# Reshaping a minibinder for a Rothia DUF6457 protein

The target was the DUF6457 domain-containing protein from Rothia: MTEKSPHDLELARQFLAQLADRLNLDPALIGQTMPHLLSMTKHVAHGVVRPAAPLAAFLVGYAAGQAPGQDADEQVEGVRAALEQVEILIDEYKERADG

The starting design was a 94-residue minibinder: DDDDIEYDIVDLAFFLLGFVFARNIGNGGSGDDDDRRRKMAEFPAYFAAAFDLWLELDDDDDDDDEDSKKRKKEKAKKILELAIKALEILLEMM

Modelled complex:
Amino acid sequence: MTEKSPHDLELARQFLAQLADRLNLDPALIGQTMPHLLSMTKHVAHGVVRPAAPLAAFLVGYAAGQAPGQDADEQVEGVRAALEQVEILIDEYKERADG
Amino acid sequence: DDDDIEYDIVDLAFFLLGFVFARNIGNGGSGDDDDRRRKMAEFPAYFAAAFDLWLELDDDDDDDDEDSKKRKKEKAKKILELAIKALEILLEMM
């Protein structure tokens, strides 16, 4: 019934963790930011327009990647700061749609 | 919904593309040569192809049968393959 079995999700997480390792990224970056990123992309898809979700994800990554911090905790905080800005913009879009 | 894991995986791939792209530009690499610039020029094409496939994935979401679910998973895998190629280009610039 559910196509999103725990096996599929775990395989996807393992793949992305291995990819992050090959790219010299701390795997903790993905693990600690993934729930917040996925919450943001759903809010963008529903609050703005669905194609904006992957583009917002790209821009959040770009903004966080510009940060000077090298350790994973600083990178996670950079992602959270960028996600906060996205949520603010989503709220502005929802007010225009209601207005 | 929460059951669209393919969208979640692809969104995370786009996040990684942005993160690695910014790190490569911010670090600039040790050499400033034409090969690096040519490889960087390929990144937008792979990004655009991945996004075009994402749009096709989104269009298929209107159909709930088992064949549509299989096509969605196949398209998500192709999107990831293109994202990996874009990231490999960025890695060669490091």

Every structure and binding outcome described here was computed, not measured.

## The first helix and its neighbors

Round 1 made G18M/F19I in the binder's first helix. G18 had grazed target F58, G61 and Y62, while F19 lay against a patch including target L25, L29 and G61. The pair was predicted to be strongly deleterious. No reliable binding pose emerged, so contacts could not explain the result, though a side chain at position 18 may have crowded the target helix.

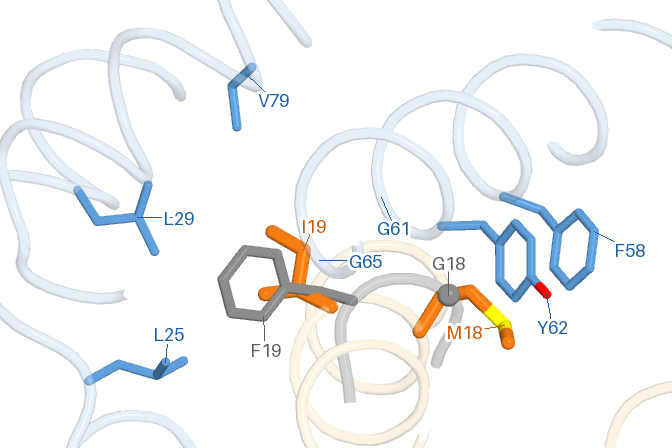
G18M/F19I near target L25, F58, G61 and Y62, with old side chains gray, new ones orange and target residues blue. Each close-up shows one of several predicted models, with close polar atoms joined by dashes; the text follows the consensus of the predictions, so the two can differ.

Round 2 returned to the starting design with I5W/G18F. Binder I5 had brushed target K4 and L9, and G18 sat by target G61. Predicted binding was far weaker, again without a reliable pose. Neither round changed G18 alone, but together they suggested there was little room beside it.

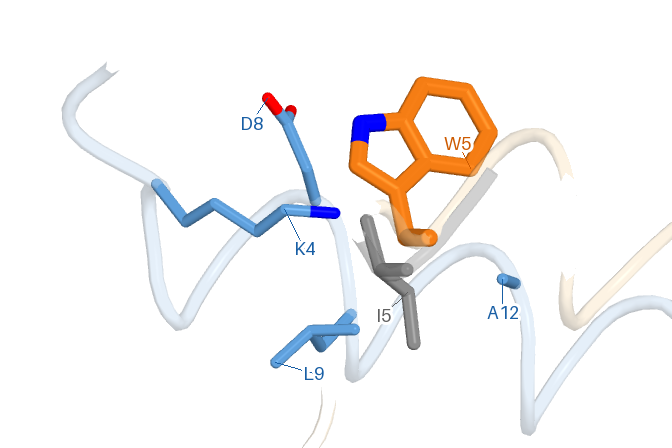
I5W beside target K4, D8, L9 and A12.

Round 3 tried L17I/L55F, replacing leucines that rested on target F58 and P51, respectively. This was predicted to be deleterious, leaving the start as the running best. Both replacements kept their partners, but the salt bridge from binder D58 to target R50 was among the contacts lost. The new shapes may have nudged the binder's second helix.

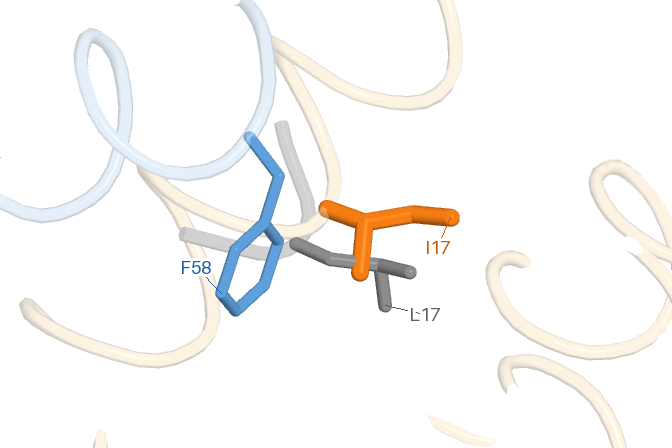
L17I next to target F58.

Round 4 combined D11N/F19V/F21L/W54Y. Binder D11 had hydrogen-bonded to target T41, F19 had covered the patch around target G61, F21 had met target Y62, and W54 had lain on target R50, P51 and P54. The design was predicted to bind more tightly and became the running best.

N11 now reached target A53 and P54, L21 added target F58, and Y54 hydrogen-bonded to the backbone of target R50. V19 covered less surface but kept a backbone hydrogen bond to target G61. Smaller side chains may have let the helices settle together, though no single mutation could be credited.

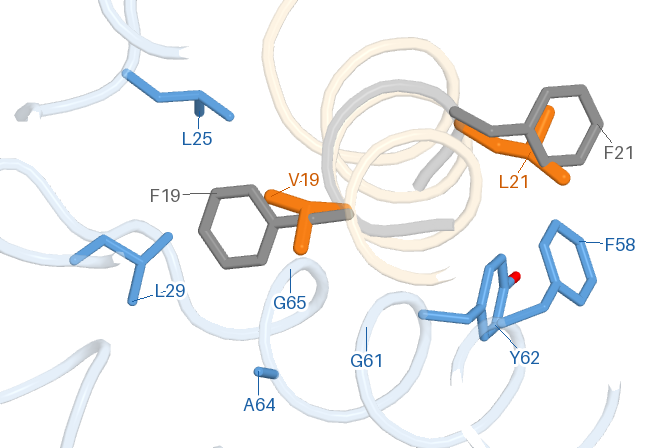
F19V/F21L among target L25, F58, G61 and Y62.

## Around target L37, T41 and R50

Round 5 introduced L12E/K72N. Binder L12 had nestled among target L16, M34, L37 and L38, whereas K72 had no consistent partner. The variant was predicted to bind more weakly than the running best. E12 lost target L37 and L38, and N72 stayed out of contact. The likely cost was placing a carboxylate, which prefers water, in a hydrophobic pocket.

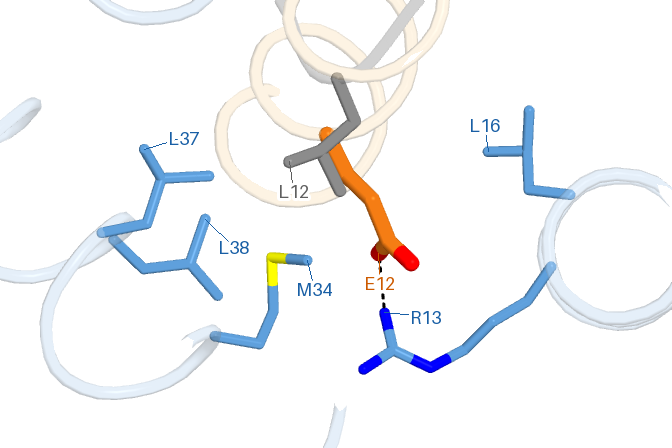
L12E amid target L16, M34, L37 and L38.

Round 6 made I5M/Y7M/D58L/L80K. Binder I5 had touched target L9 and A12, and L80 had touched target F15. Y7 and D58 had held target R50 through a hydrogen bond and a salt bridge. The set was predicted to be highly deleterious. M7 and L58 still met the arginine but made neither polar bond, M5 lost target A12, and K80 left the interface. Any of these losses could have contributed.

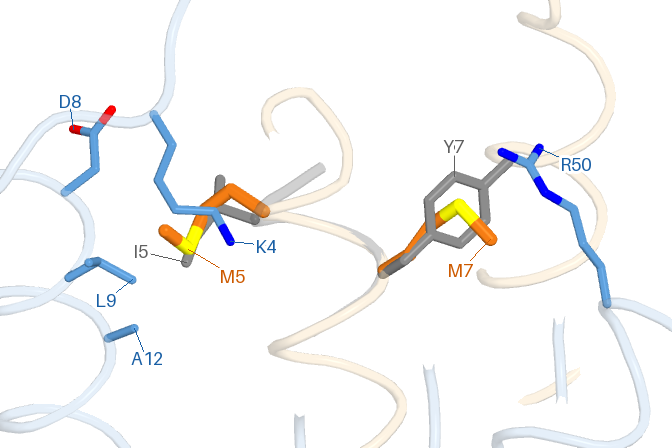
I5M/Y7M with target L9, A12 and R50.

In round 7, D1Y/N11D changed binder D1, which had skimmed target T2, H46 and R50, and N11, which had rested on target T41, A53 and P54. Modelled binding weakened. Y1 made only glancing contact, while D11 regained its hydrogen bond to target T41 but lost A53 and P54. A neutral amide may suit this partly nonpolar spot better than a charge, although D1Y clouded the comparison.

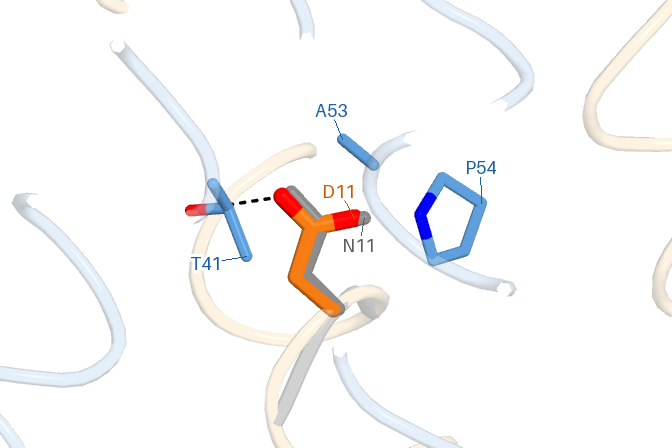
N11D beside target T41, A53 and P54.

## The hydrophobic center and its borders

Round 8 tested F15L/F47L. Binder F15 had filled a pocket of target L29, L37, A57, V60, G61 and V79, and F47 had leaned on target L55 and F58. The result was predicted to bind much more weakly. Binder L15 no longer reached target L29, V60 or V79, and L47 lost target L55. Leucine preserved the hydrophobic character but apparently lacked the reach of the rings.

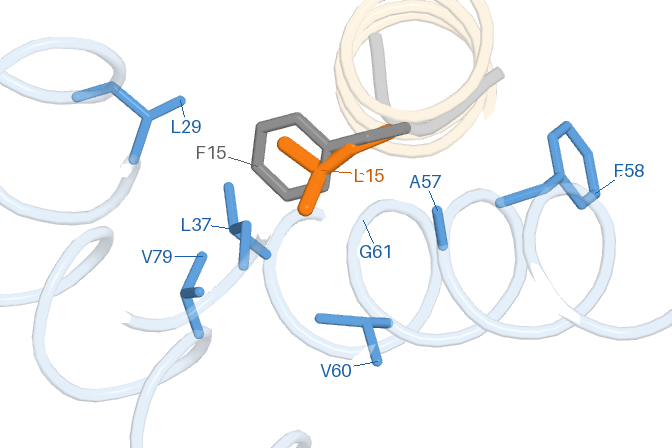
F15L among target L29, L37, A57, V60 and V79.

Round 9 brought N11W/A22N. Binder N11 had sat against target T41, A53 and P54, and A22 against target Y62, G65 and Q66. These mutations were predicted to be strongly deleterious. Yet W11 added target K42 and A45, and N22 hydrogen-bonded to the backbone of target Y62. The second helix meanwhile lost contacts with target R50 and P51, so the extra bulk may have disturbed the wider fit.

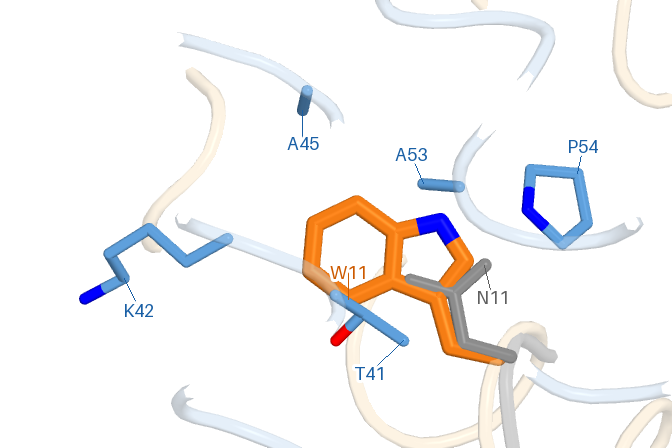
N11W near target T41, K42, A45 and P54.

Round 10 used D1N/F15V, altering the binder's loosely engaged first residue and the ring that reached target V60 and V79. Binding was predicted to be weaker. N1 had no lasting contact, and V15 retained only target L37 and A57. An underfilled pocket was again a plausible cause.

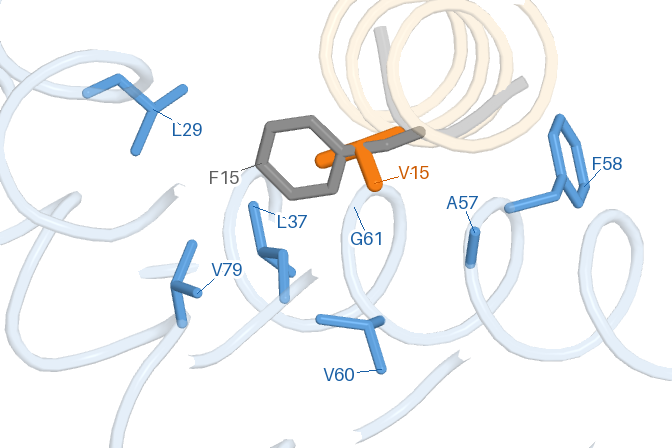
F15V with target L37, A57, V60 and V79.

Round 11 made L12V/L87F. Binder L12 had contacted target L16, M34, L37 and L38, and L87, on the third helix, had met target L23. The combination was predicted to be deleterious. F87 gained target L19, but V12 kept only target L16. Together with L12E, this suggested that position 12 needed both length and hydrophobicity.

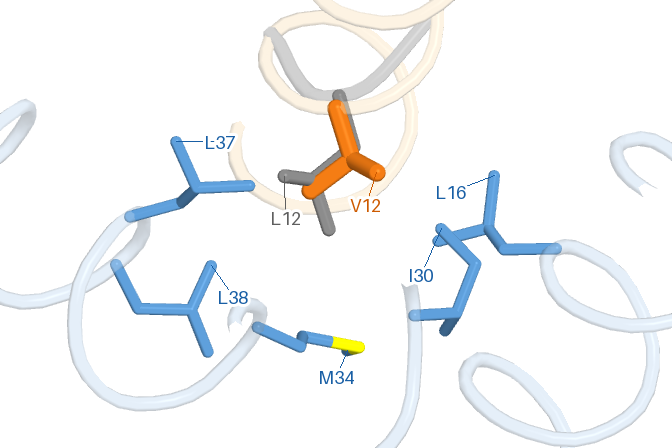
L12V amid target L16, M34, L37 and L38.

## Target L23 and the edges of the interface

Round 12 tried D8E/L16K. Binder D8 had formed a salt bridge with target K4 and touched target L38, while binder L16 lay against target L19, L23 and I30. Predicted binding fell sharply. E8 switched its salt bridge to target K42, K16 only grazed the target, and binder I5 and I9 both lost target A12. Lysine probably suited the greasy patch poorly, though the rearranged charge pairing may also have mattered.

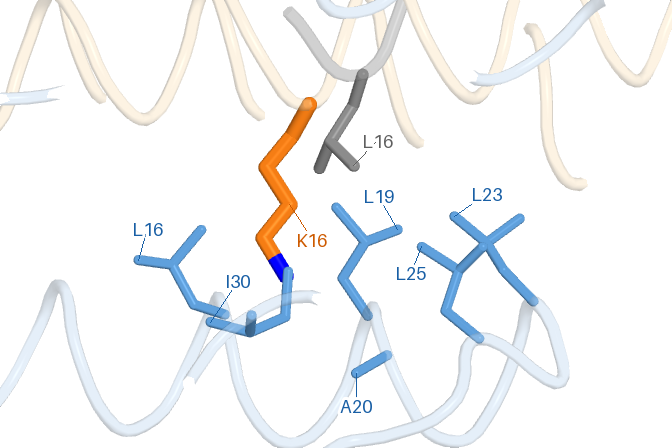
Binder L16K near target L19, A20, L23 and I30.

Round 13 introduced I25M/L87M, where binder I25 had brushed target Y62 and L87 had rested on target L23. The pair was predicted to be beneficial and joined the round 4 mutations in the running best. Both methionines kept the same partners, so the contacts did not explain the gain.

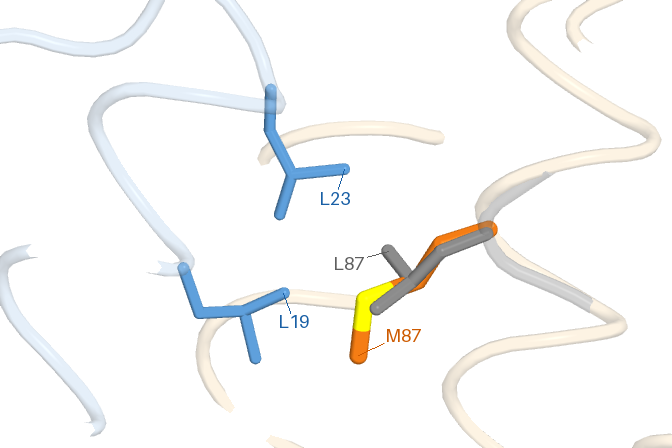
L87M beside target L19 and L23.

Round 14 combined F15L/L21Q/K69P/I84V. Binder F15 had occupied its pocket, L21 had touched target F58 and Y62, K69 had skimmed target M1, and I84 had met target L19. This design was predicted to bind more weakly than the running best. Binder L15 lost target L29 and V79, Q21 and V84 kept their partners, and P69 had no stable contact. Poorer pocket filling fit the earlier results, but proline could also have strained the third helix.

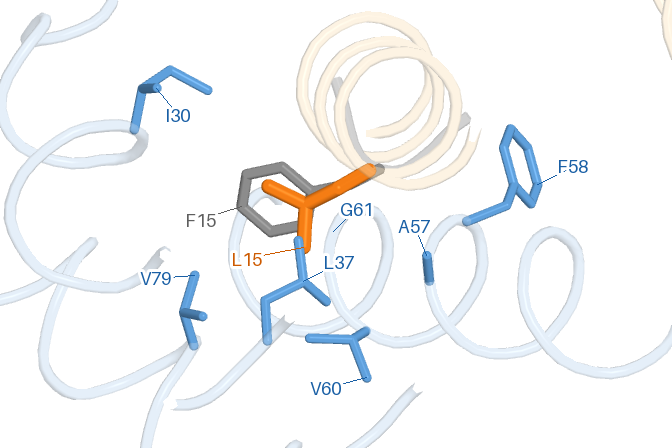
F15L among target I30, L37, A57, V60 and V79.

Round 15 made V20L/A83L. Binder V20 had touched target L23, and A83 had no regular contact with the target. Tighter binding was predicted, and both mutations were carried forward. L20 stayed on target L23 and L83 remained off the interface, but binder F15, L16 and M87 gained target I30, A20 and L19, respectively. Other contacts slipped, including binder N11 with target A53, which suggested a subtle repacking.

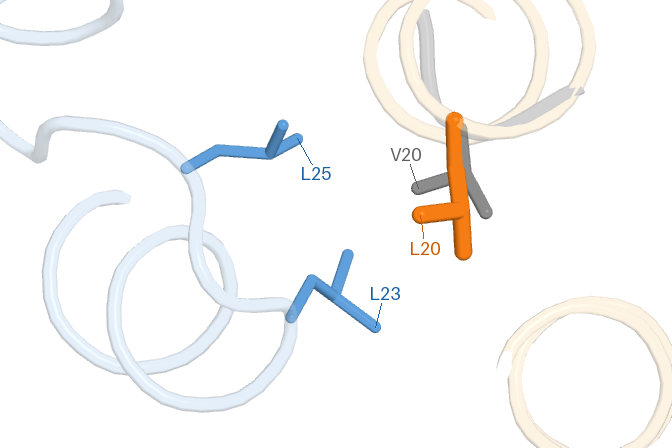
V20L next to target L23 and L25.

Round 16 tested Y7R/L20R. Binder Y7 had hydrogen-bonded to target R50, and L20 had leaned on target L23. The change was predicted to be roughly neutral, so the running best stood. R7 put a positive charge near target R50, while R20 kept its contact with target L23 and added a hydrogen bond to that residue's backbone. Gains and losses may have cancelled.

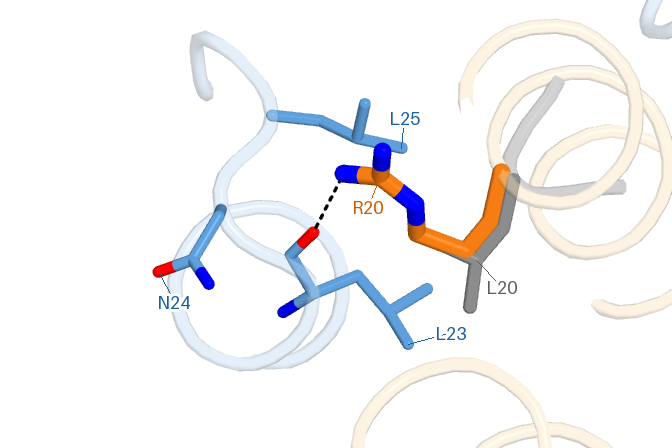
L20R beside target L23, N24 and L25.

In round 17, A13L/D58N changed binder A13, which had only just reached target L16, and D58, which had touched target P51 and formed a salt bridge with target R50. The pair was predicted to be deleterious and was not kept. L13 settled against target L16, but binder F15 lost target L29 and I30. N58 kept its neighbors without the salt bridge. Either the missing charge or a shift caused by the leucine could have been responsible.

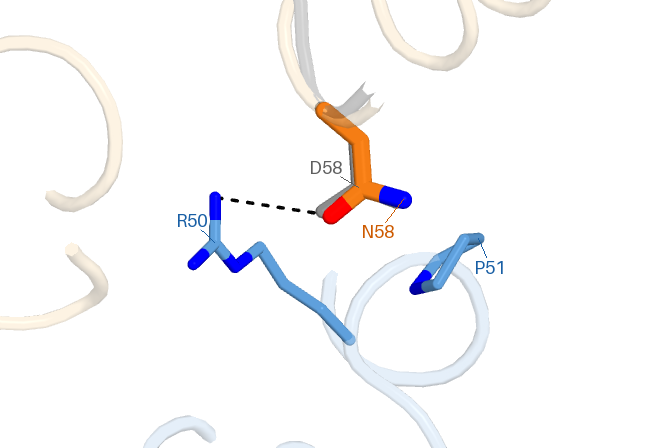
D58N with target R50 and P51.

## What the target wants from a binder

The overall best design came from round 15 and carried D11N/F19V/V20L/F21L/I25M/W54Y/A83L/L87M. It was predicted to bind far more tightly than the start, with a confidently modelled interface.

Its sequence was: DDDDIEYDIVNLAFFLLGVLLARNMGNGGSGDDDDRRRKMAEFPAYFAAAFDLYLELDDDDDDDDEDSKKRKKEKAKKILELLIKAMEILLEMM

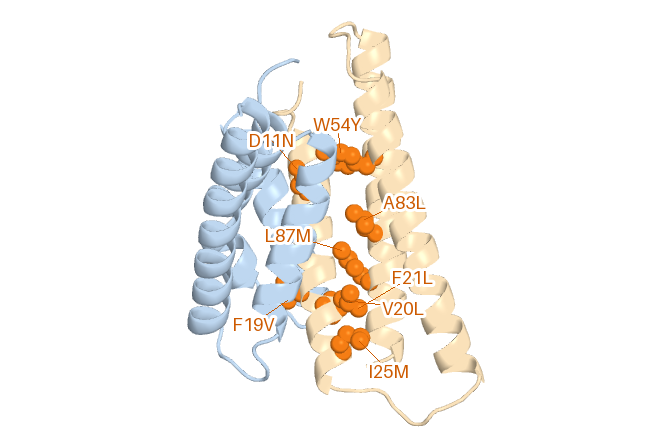
The whole final complex, with the target pale blue, the binder pale orange and side chains that differ from the start as orange spheres.

Because mutations always came in groups, the preferences at individual positions were inferences. The predictions favored a hydrophobic first helix at the heart of the interface, with leucine at binder position 12 against target M34, L37 and L38, phenylalanine at 15 reaching target V60 and V79, and leucine at 16 by target L19 and I30. Glycine at 18 and alanine at 22 appeared to suit the close approach to the target helix bearing G61 and G65. The best design also had neutral asparagine at 11, valine at 19 and leucines at 20 and 21.

Around that center, the predictions favored keeping binder Y7 and D58 as polar partners for target R50, aromatic residues at 47 and 54 against the target stretch from P51 to F58, and methionine at 87 beside target L19 and L23. They disfavored designs with charges at binder positions 12 or 16, smaller side chains at 12 or 15, bulk at 11, 18 or 22, or no negative charge at 58. Added contacts at one position were no guarantee of tighter predicted binding when the fit suffered elsewhere.